Interviewer: The target is a bacterial KOW domain-containing protein: MFKPGALIKMTKGYRGIKGVVVERTESHFELYILKLDNGLNLIAGPSAFIPLKKEGLQKVHSGINRRKSNGCSG

The starting antibody Fv, with heavy (HC) and light (LC) chains each numbered sequentially, is: VH: EVQLQQSGAELVRAGSSVKMSCKASGYTLISIAMNWVKQRPGQGLEWIGYIILHDGETKYNEKFKGKTTLTVDKSSSTAYMQLRSLTSEDSAVYFCARLGFGIRFGDNNYWGQGTTLTVSS VL: DIQMTQTTSSLSASLGDRVTISCRASQDISNRLNWYQQKPDGTVKLLIYYASRLKSGVPSRFSGSGSGTDYSLTISNLEQEDIATYFCQQYYSAPITFGGGTKLEIK

A model of the two together, with the target as the first chain:
């Protein structure tokens, strides 16, 4: 499950283009509205993109064990 | 303005298959999920499923999984629905529709004119 | 599956009337509800989304209300062009489901 502000890269449709999750649709369908770096807005399911880790997430690099950080630092 | 143009009426024999189309035209800033809806005469509406036009991903109503196949031709902005093993219960009007979800894009909701399918025995 | 119930299947009213069409969900759908108008020629159009938001271009005499399991569509100052069947639709969970419709006639 992705939170608003999550950074992503497309793997289907617009492969390789990066973007951000704007919101999940107001339903239990797992569909997201994405804003891509090329300016497009689109609806996509989670199979069409992958998460990008936020740079500067120091807890992982400092050896801190993984938290319950699902959807992490939105 | 978005317009959804569906293919014409079909008269087909029971046991055969049919493929109908829905072409999206007009300007849009957002790629859409194209939904399909069945309406039998004098009855309510049944959601069949959707297909996402830019990547072909689908979600089906379980009731229709063995009956239907949704496909897309992204280059022509055309969605297709194939119905197999036709029976008289498949006689209906079939709509394609953009069913916007949520507050931000919920206003973005448009329906095709419907395709009438008549299945003869 | 979430069942959507419109207990009134047919409704007669006069021009200028205020009519209210009800829709009940079998569980809380948290305002994930749309209202549609289907004209006699079969044309379907959205009227209301997210329970109470008016679609662009729809006359303000249409309004939606409700929450949880109970929702309503109100048509004020009824006009001849409002002869249609009205459906509610939930999108809270798959499968998407519709109410059975309420046919509005002018007497």
């Amino acid at each position: 499950m992705f939170k608003p502000g999550a950074l992503i890269k497309m793997t289907k449709g617009y492969r390789g283009i990066k973007g951000v999750v704007v919101e999940r649709t107001e339903s239990h369908f797992e569909l997201y509205i994405l804003k891509l770096d090329n300016g497009l807005n689109l609806i996509a399911g989670p199979s069409a993109f992958i998460p990008l880790k936020k740079e500067g997430l120091q807890k992982v690099h400092s050896g801190i064990n993984r938290r319950k950080s699902n959807g992490c630092s939105g | 303005e978005v317009q959804l143009q569906q293919s014409g009426a079909e008269l087909v024999r029971a046991g055969s298959s049919v493929k109908m189309s829905c072409k999206a035209s007009g300007y849009t800033l957002i790629s859409i999920a194209m939904n399909w809806v069945k309406q039998r005469p004098g009855q309510g509406l049944e959601w069949i499923g959707y297909i996402i036009l830019h990547d072909g991903e689908t979600k089906y109503n379980e009731k229709f999984k063995g009956k239907t196949t949704l496909t897309v031709d992204k280059s022509s902005s055309t969605a297709y629905m194939q119905l197999r093993s036709l029976t008289s219960e498949d006689s209906a009007v079939y709509f394609c529709a953009r069913l916007g979800f949520g507050i931000r894009f919920g206003d973005n909701n448009y329906w095709g004119q419907g395709t009438t399918l008549t299945v003869s025995s | 599956d979430i069942q959507m119930t419109q207990t009134t299947s047919s409704l007669s009213a006069s021009l200028g009337d205020r009519v209210t069409i009800s829709c009940r969900a079998s569980q809380d759908i948290s305002n994930r509800l749309n209202w549609y108008q289907q004209k006699p020629d079969g044309t379907v159009k959205l009227l209301i989304y997210y329970a109470s938001r008016l679609k662009s271009g729809v006359p303000s005499r249409f309004s939606g209300s409700g929450s949880g399991t109970d929702y309503s569509l109100t048509i004020s100052n009824l006009e001849q062009e409002d002869i249609a069947t009205y459906f509610c639709q939930q999108y809270y969970s798959a499968p998407i489901t519709f109410g059975g419709g309420t046919k509005l006639e002018i007497k």

Designer: Every structure and binding outcome here is computed, not measured.

Interviewer: If HC E57R is the only difference from the start, does binding remain the same?

Designer: No, it is predicted to decrease. In CDR-H2, the glutamate forms a salt bridge with target K12 and a hydrogen bond with target S47. The mutant has no reliable modelled placement, but arginine plausibly repels that lysine. The start remains the baseline, which only an improvement replaces.

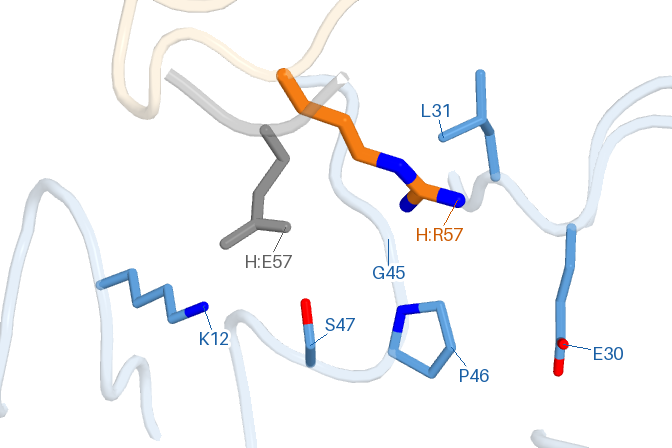
HC E57R near target K12 and S47, with the old side chain gray, the new orange and target residues blue. Throughout, dashed lines are the polar contacts of just the one model drawn; the description keeps to bonds found in a majority of the models.

Interviewer: Is the mutant with HC S31I and HC H103 in place of isoleucine, I103H, a weaker or stronger partner?

Designer: Stronger, by prediction, and it becomes the baseline. In CDR-H1, serine touches target L42, whereas isoleucine also reaches Y14 and L40, and its backbone hydrogen-bonds to the target strand at N41 and I43. In CDR-H3, histidine turns a glancing contact with target E26 into packing and hydrogen bonds, although LC R32 loses its salt bridge there. Either mutation could drive the gain.

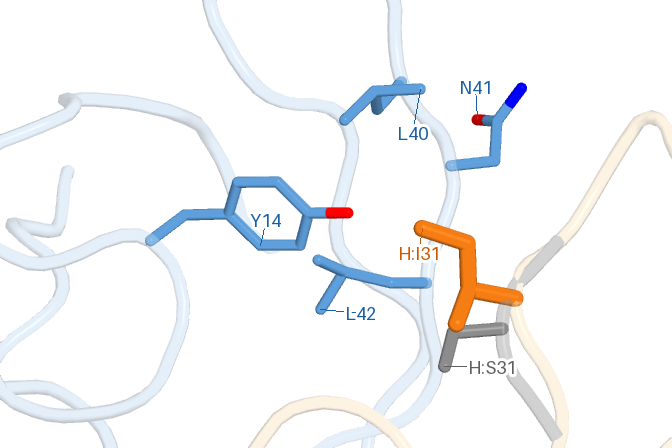
HC S31I beside target Y14, L40, N41 and L42.

Interviewer: How does HC I30E alter the interaction?

Designer: The modelled interaction is diminished. Isoleucine rests against target I33, N41 and L42. With glutamate the binder shifts, hydrogen-bonding to target Y14 and the I43 backbone, while HC I31 loses both backbone bonds. Disturbing that pairing probably outweighs the new contacts.

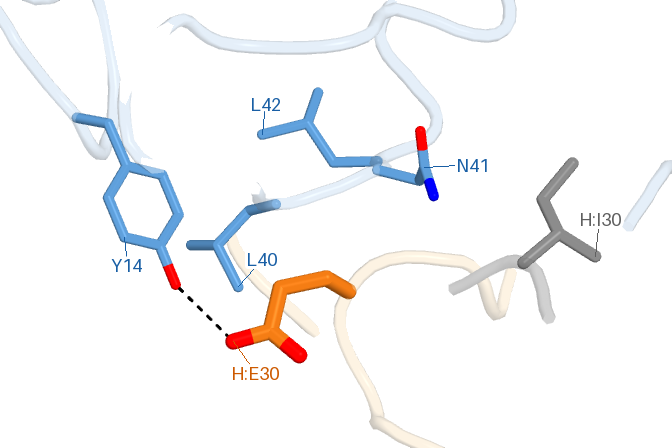
HC I30E near target Y14, N41 and L42, with the old binder laid onto the new pose.

Interviewer: Do HC I31M and D55S strengthen or weaken the complex?

Designer: Neither, in the predictions. Methionine keeps target L42 and packs against I33 and N41, but gives up Y14, L40 and the backbone bonds. Serine touches target K12 as aspartate does, while HC E57 trades its salt bridge for a bond to target G45. Neither mutation is kept.

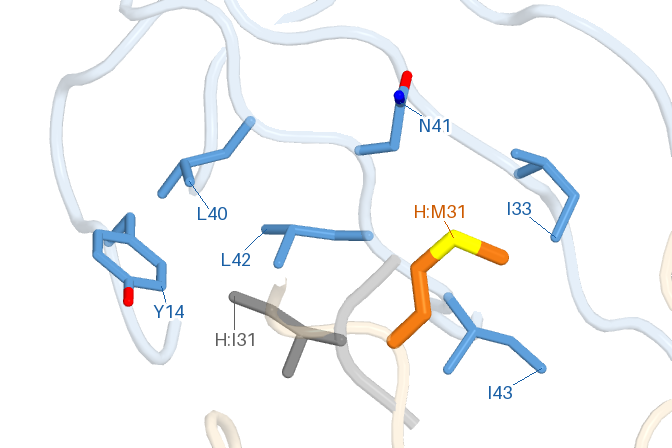
HC I31M among target I33, N41, L42 and I43.

Interviewer: Might HC H103D bind more poorly?

Designer: Yes, far poorer binding is expected. Histidine hydrogen-bonds to target E26, and aspartate would set one negative charge beside another. That repulsion is an inference, since no dependable bound structure emerges.

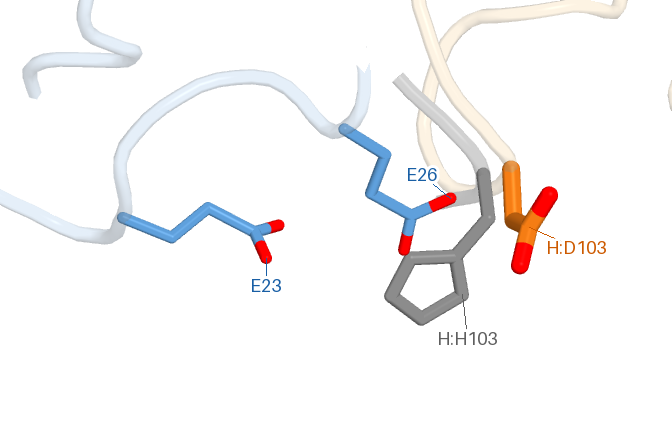
HC H103D near target E23 and E26.

Interviewer: With HC I52T alone, does binding stay the same?

Designer: No, computed binding decreases. This CDR-H2 isoleucine lies against target A44, while the smaller, more polar threonine only grazes target I43. Nearby HC H54 gains packing but loses its hydrogen bond to the I43 backbone. The position seems to prefer a larger nonpolar side chain.

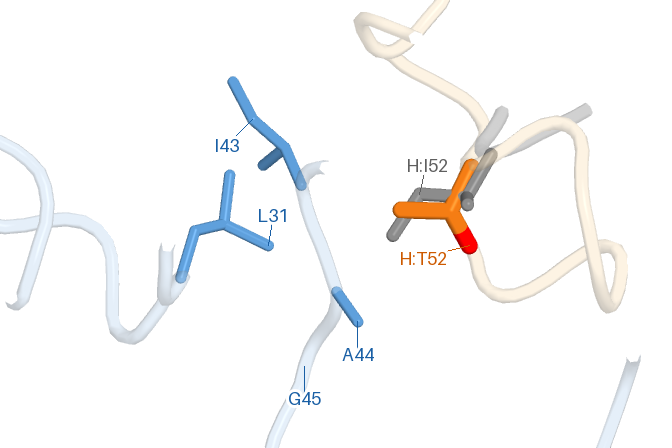
HC I52T beside target I43 and A44.

Interviewer: Do HC A33P, HC F105M and LC S93Y make a weaker or stronger partner?

Designer: A stronger one is predicted, so all three join the baseline. Proline meets target I43, where alanine has no steady contact. Methionine preserves phenylalanine's packing on target I33, and tyrosine touches target H28 less than serine does. The added nonpolar contact may help, but some packing is lost elsewhere and no mutation is isolated.

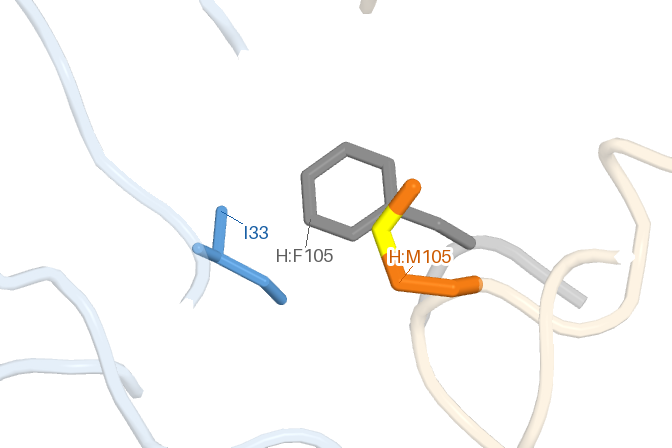
HC F105M beside target I33, with the old binder laid onto the new pose.

Interviewer: What do HC I31S, E57Y and H103I do to the interaction?

Designer: They diminish it in the model. Serine retains the backbone bonds to target N41 and I43, so those do not require isoleucine. However, tyrosine loses the hydrogen bond to target S47, and HC I103 loses those to target E26. These polar losses are the likelier explanation.

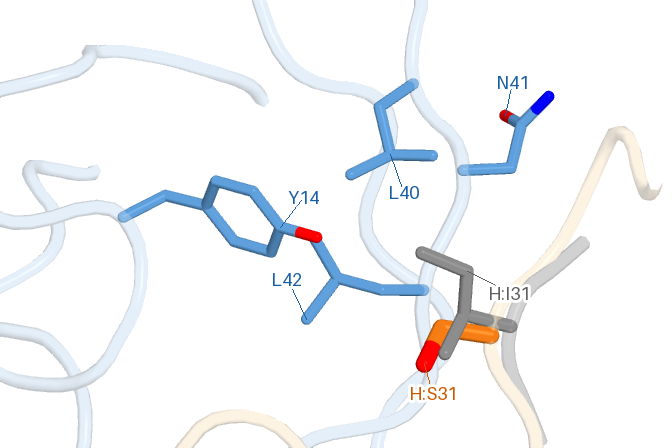
HC I31S near target Y14, N41 and L42.

Interviewer: Does LC Y93Q strengthen or weaken the complex?

Designer: It is predicted to do neither. Both side chains only brush target H28, suggesting that this CDR-L3 position contributes little. Tyrosine stays.

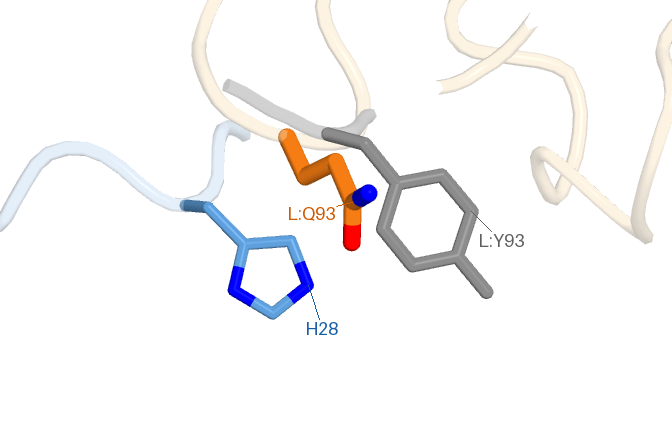
LC Y93Q beside target H28.

Interviewer: Might the HC L29F, Y50F and D55S mutant bind more poorly?

Designer: No, similar binding is expected. HC F29 keeps a backbone bond to target N41 and adds contact with C72. HC F50 still covers target F29 and L31, so the tyrosine hydroxyl looks dispensable, and serine still meets target K12. The baseline is unchanged.

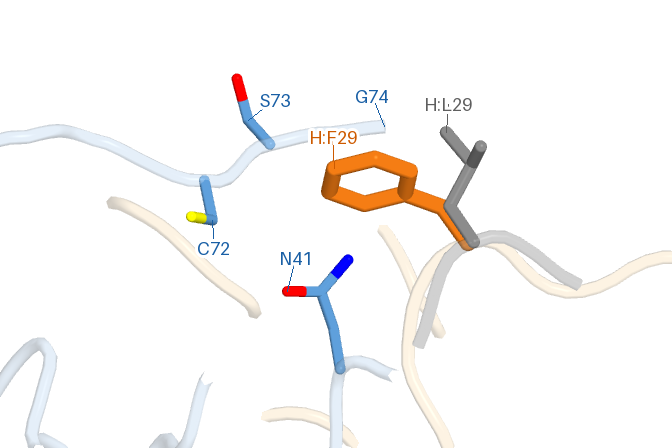
HC L29F near target N41 and C72.

Interviewer: If HC I32M, HC I52L and LC Y50E are the only differences, does binding remain the same?

Designer: Yes, predicted binding is about the same, and none is kept. Methionine, like isoleucine, hardly reaches target I43. Leucine holds target A44 and adds L31, while the CDR-L2 glutamate puts a like charge near target E26. Gains and costs may cancel.

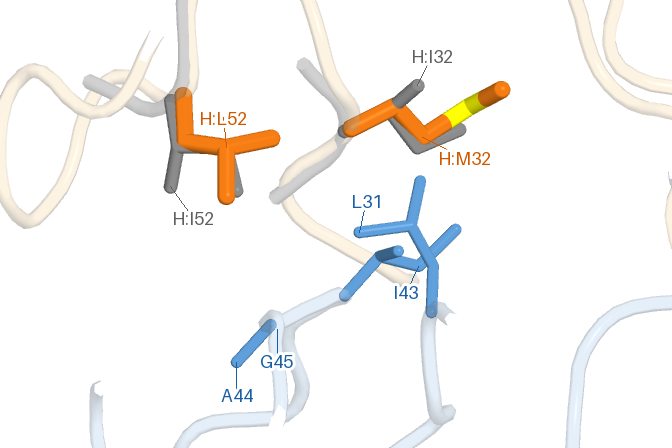
HC I52L and I32M near target L31, I43 and A44.

Interviewer: Is the HC I32V mutant a weaker or stronger partner?

Designer: Far stronger, the model suggests, making it the new baseline. Although smaller, valine packs against target I43, which isoleucine only skims. In CDR-H3, HC F101 gains target T25 and L31, and HC M105 gains target N41. Trimming one carbon may let both loops settle more closely.

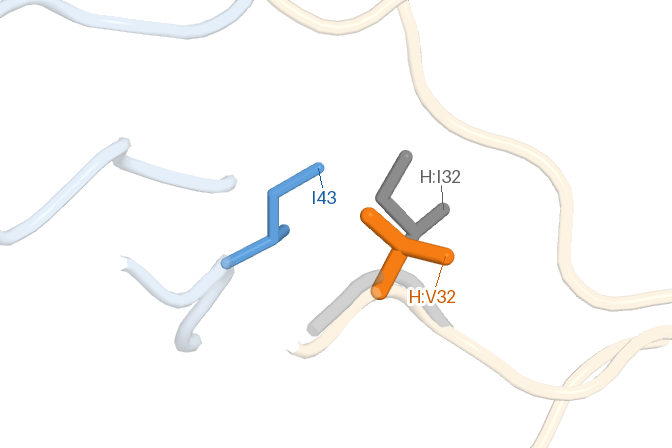
HC I32V beside target I43.

Interviewer: How do HC L29Q, P33F and H54Q alter the interaction?

Designer: It is greatly diminished in the prediction. In the baseline, leucine's backbone bonds to target N41, proline meets I43, and histidine nestles among G13, Y14, L42 and A44. The mutant cannot be placed with confidence, so contacts cannot tell us which mutation matters most.

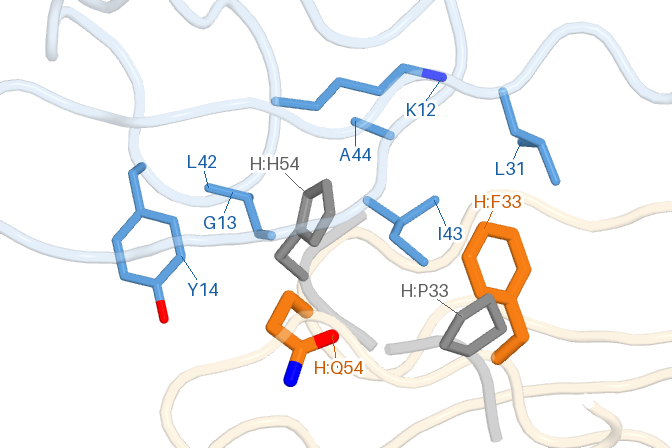
HC H54Q and P33F near target Y14, L42, I43 and A44.

Interviewer: Do HC F101T, HC H103N and LC Y92R strengthen or weaken the complex?

Designer: They sharply weaken the modelled complex. Threonine gives up phenylalanine's packing on target T25, F29 and L31, and asparagine scarcely reaches target E26. Arginine keeps the backbone bond to target H28 but loses tyrosine's packing on S27 and H28. The losses cluster around one target loop, and any could contribute.

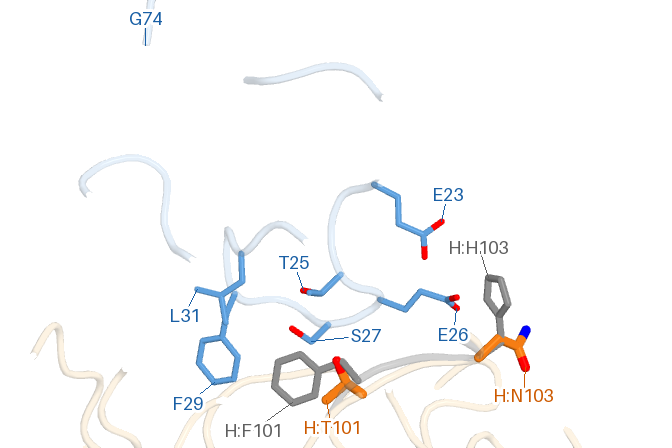
HC F101T and H103N near target T25, E26, F29 and L31.

Interviewer: Might LC Y92K alone bind more poorly?

Designer: Yes, poorer binding is expected. Like arginine, lysine retains the backbone bond but loses the packing on target S27 and H28. In both mutants, LC R32 also loses the salt bridge it makes to target E26 in this baseline. A flat ring seems to suit this spot better than a flexible, positive chain.

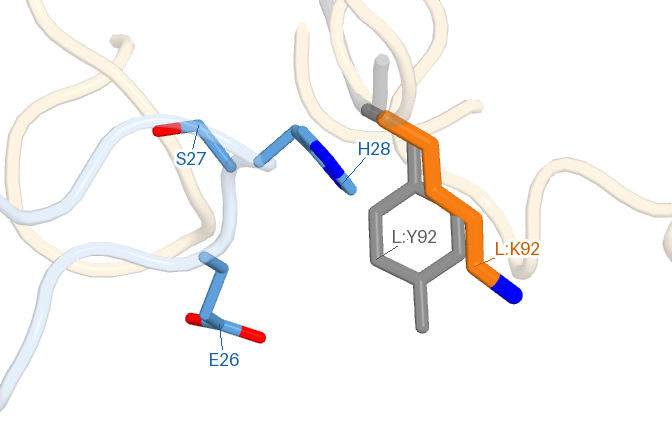
LC Y92K beside target E26, S27 and H28.

Interviewer: With HC V32H, HC F101Y and LC A94F, does binding remain the same?

Designer: No, it is predicted to fall steeply. Histidine still meets target I43, and LC F94 still meets target F29. Tyrosine keeps target T25 and F29 but loses L31, and HC L29 loses its backbone bond to target N41. All three are larger, so crowding is possible, but the contacts hardly explain so large a drop.

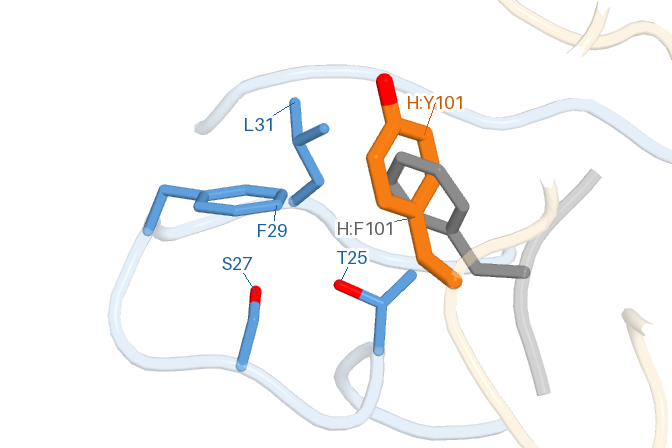
HC F101Y near target T25, F29 and L31.

Interviewer: Do HC H54W and LC Y50H make a weaker or stronger partner?

Designer: Much weaker, by prediction. Tryptophan keeps histidine's contacts and adds target M10 and A48. However, LC H50 loses tyrosine's hydrogen bond to target E26, and CDR-H3 residues lose packing on target T25, I33 and N41. Extra contact at one spot apparently cannot make up for losses elsewhere.

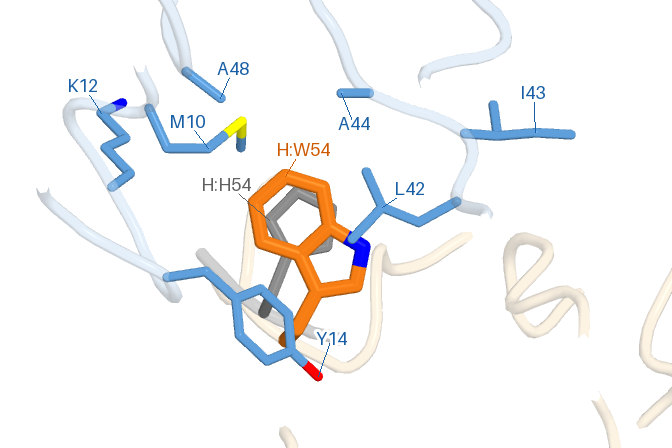
HC H54W among target M10, Y14, L42, A44 and A48.

Interviewer: How do HC D55W, HC F101H and LC I96Y affect the interaction?

Designer: The computed interaction is greatly diminished, with no trustworthy bound arrangement. In the baseline, aspartate touches target K12, while phenylalanine and isoleucine both press against target F29. Added polarity around that ring, or added bulk, could be responsible.

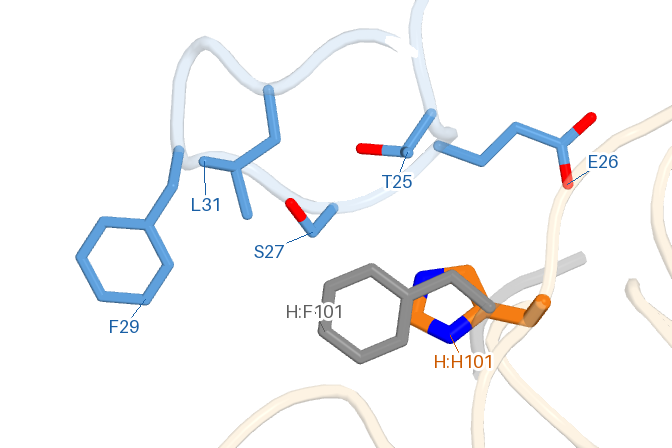
HC F101H near target T25, F29 and L31.

Interviewer: Which design is best overall?

Designer: The baseline carrying HC S31I, I32V, A33P, I103H and F105M with LC S93Y. It is predicted to bind far better than the start, with a confidently modelled interface. Its sequence is: VH: EVQLQQSGAELVRAGSSVKMSCKASGYTLIIVPMNWVKQRPGQGLEWIGYIILHDGETKYNEKFKGKTTLTVDKSSSTAYMQLRSLTSEDSAVYFCARLGFGHRMGDNNYWGQGTTLTVSS VL: DIQMTQTTSSLSASLGDRVTISCRASQDISNRLNWYQQKPDGTVKLLIYYASRLKSGVPSRFSGSGSGTDYSLTISNLEQEDIATYFCQQYYYAPITFGGGTKLEIK

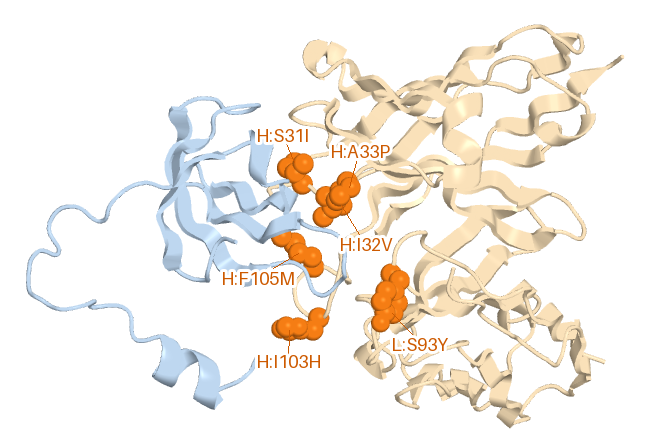
The final complex, with the target pale blue, the binder pale orange and side chains that differ from the start as orange spheres.

Interviewer: What does this target want from a binder?

Designer: The predictions favor CDR-H1 backbone pairing with target N41 and I43, supported by nonpolar side chains at HC 30 to 33, most clearly a compact valine at HC 32. Alongside, they favor isoleucine or perhaps leucine at HC 52, and keeping histidine at HC 54.

Around target F29 and L31, they favor aromatic rings at HC 50 and HC 101, with another at LC 92 against target S27 and H28. The preferred polar partners are HC E57 for target K12, and HC H103, LC R32 and LC Y50 for target E26.

They argue against a positive charge at HC 57 or LC 92, a negative charge at HC 30 or HC 103, and a small polar residue at HC 52. Bulkier rings at HC 32, 33 and 54 also look risky, though that evidence comes only from combined mutations.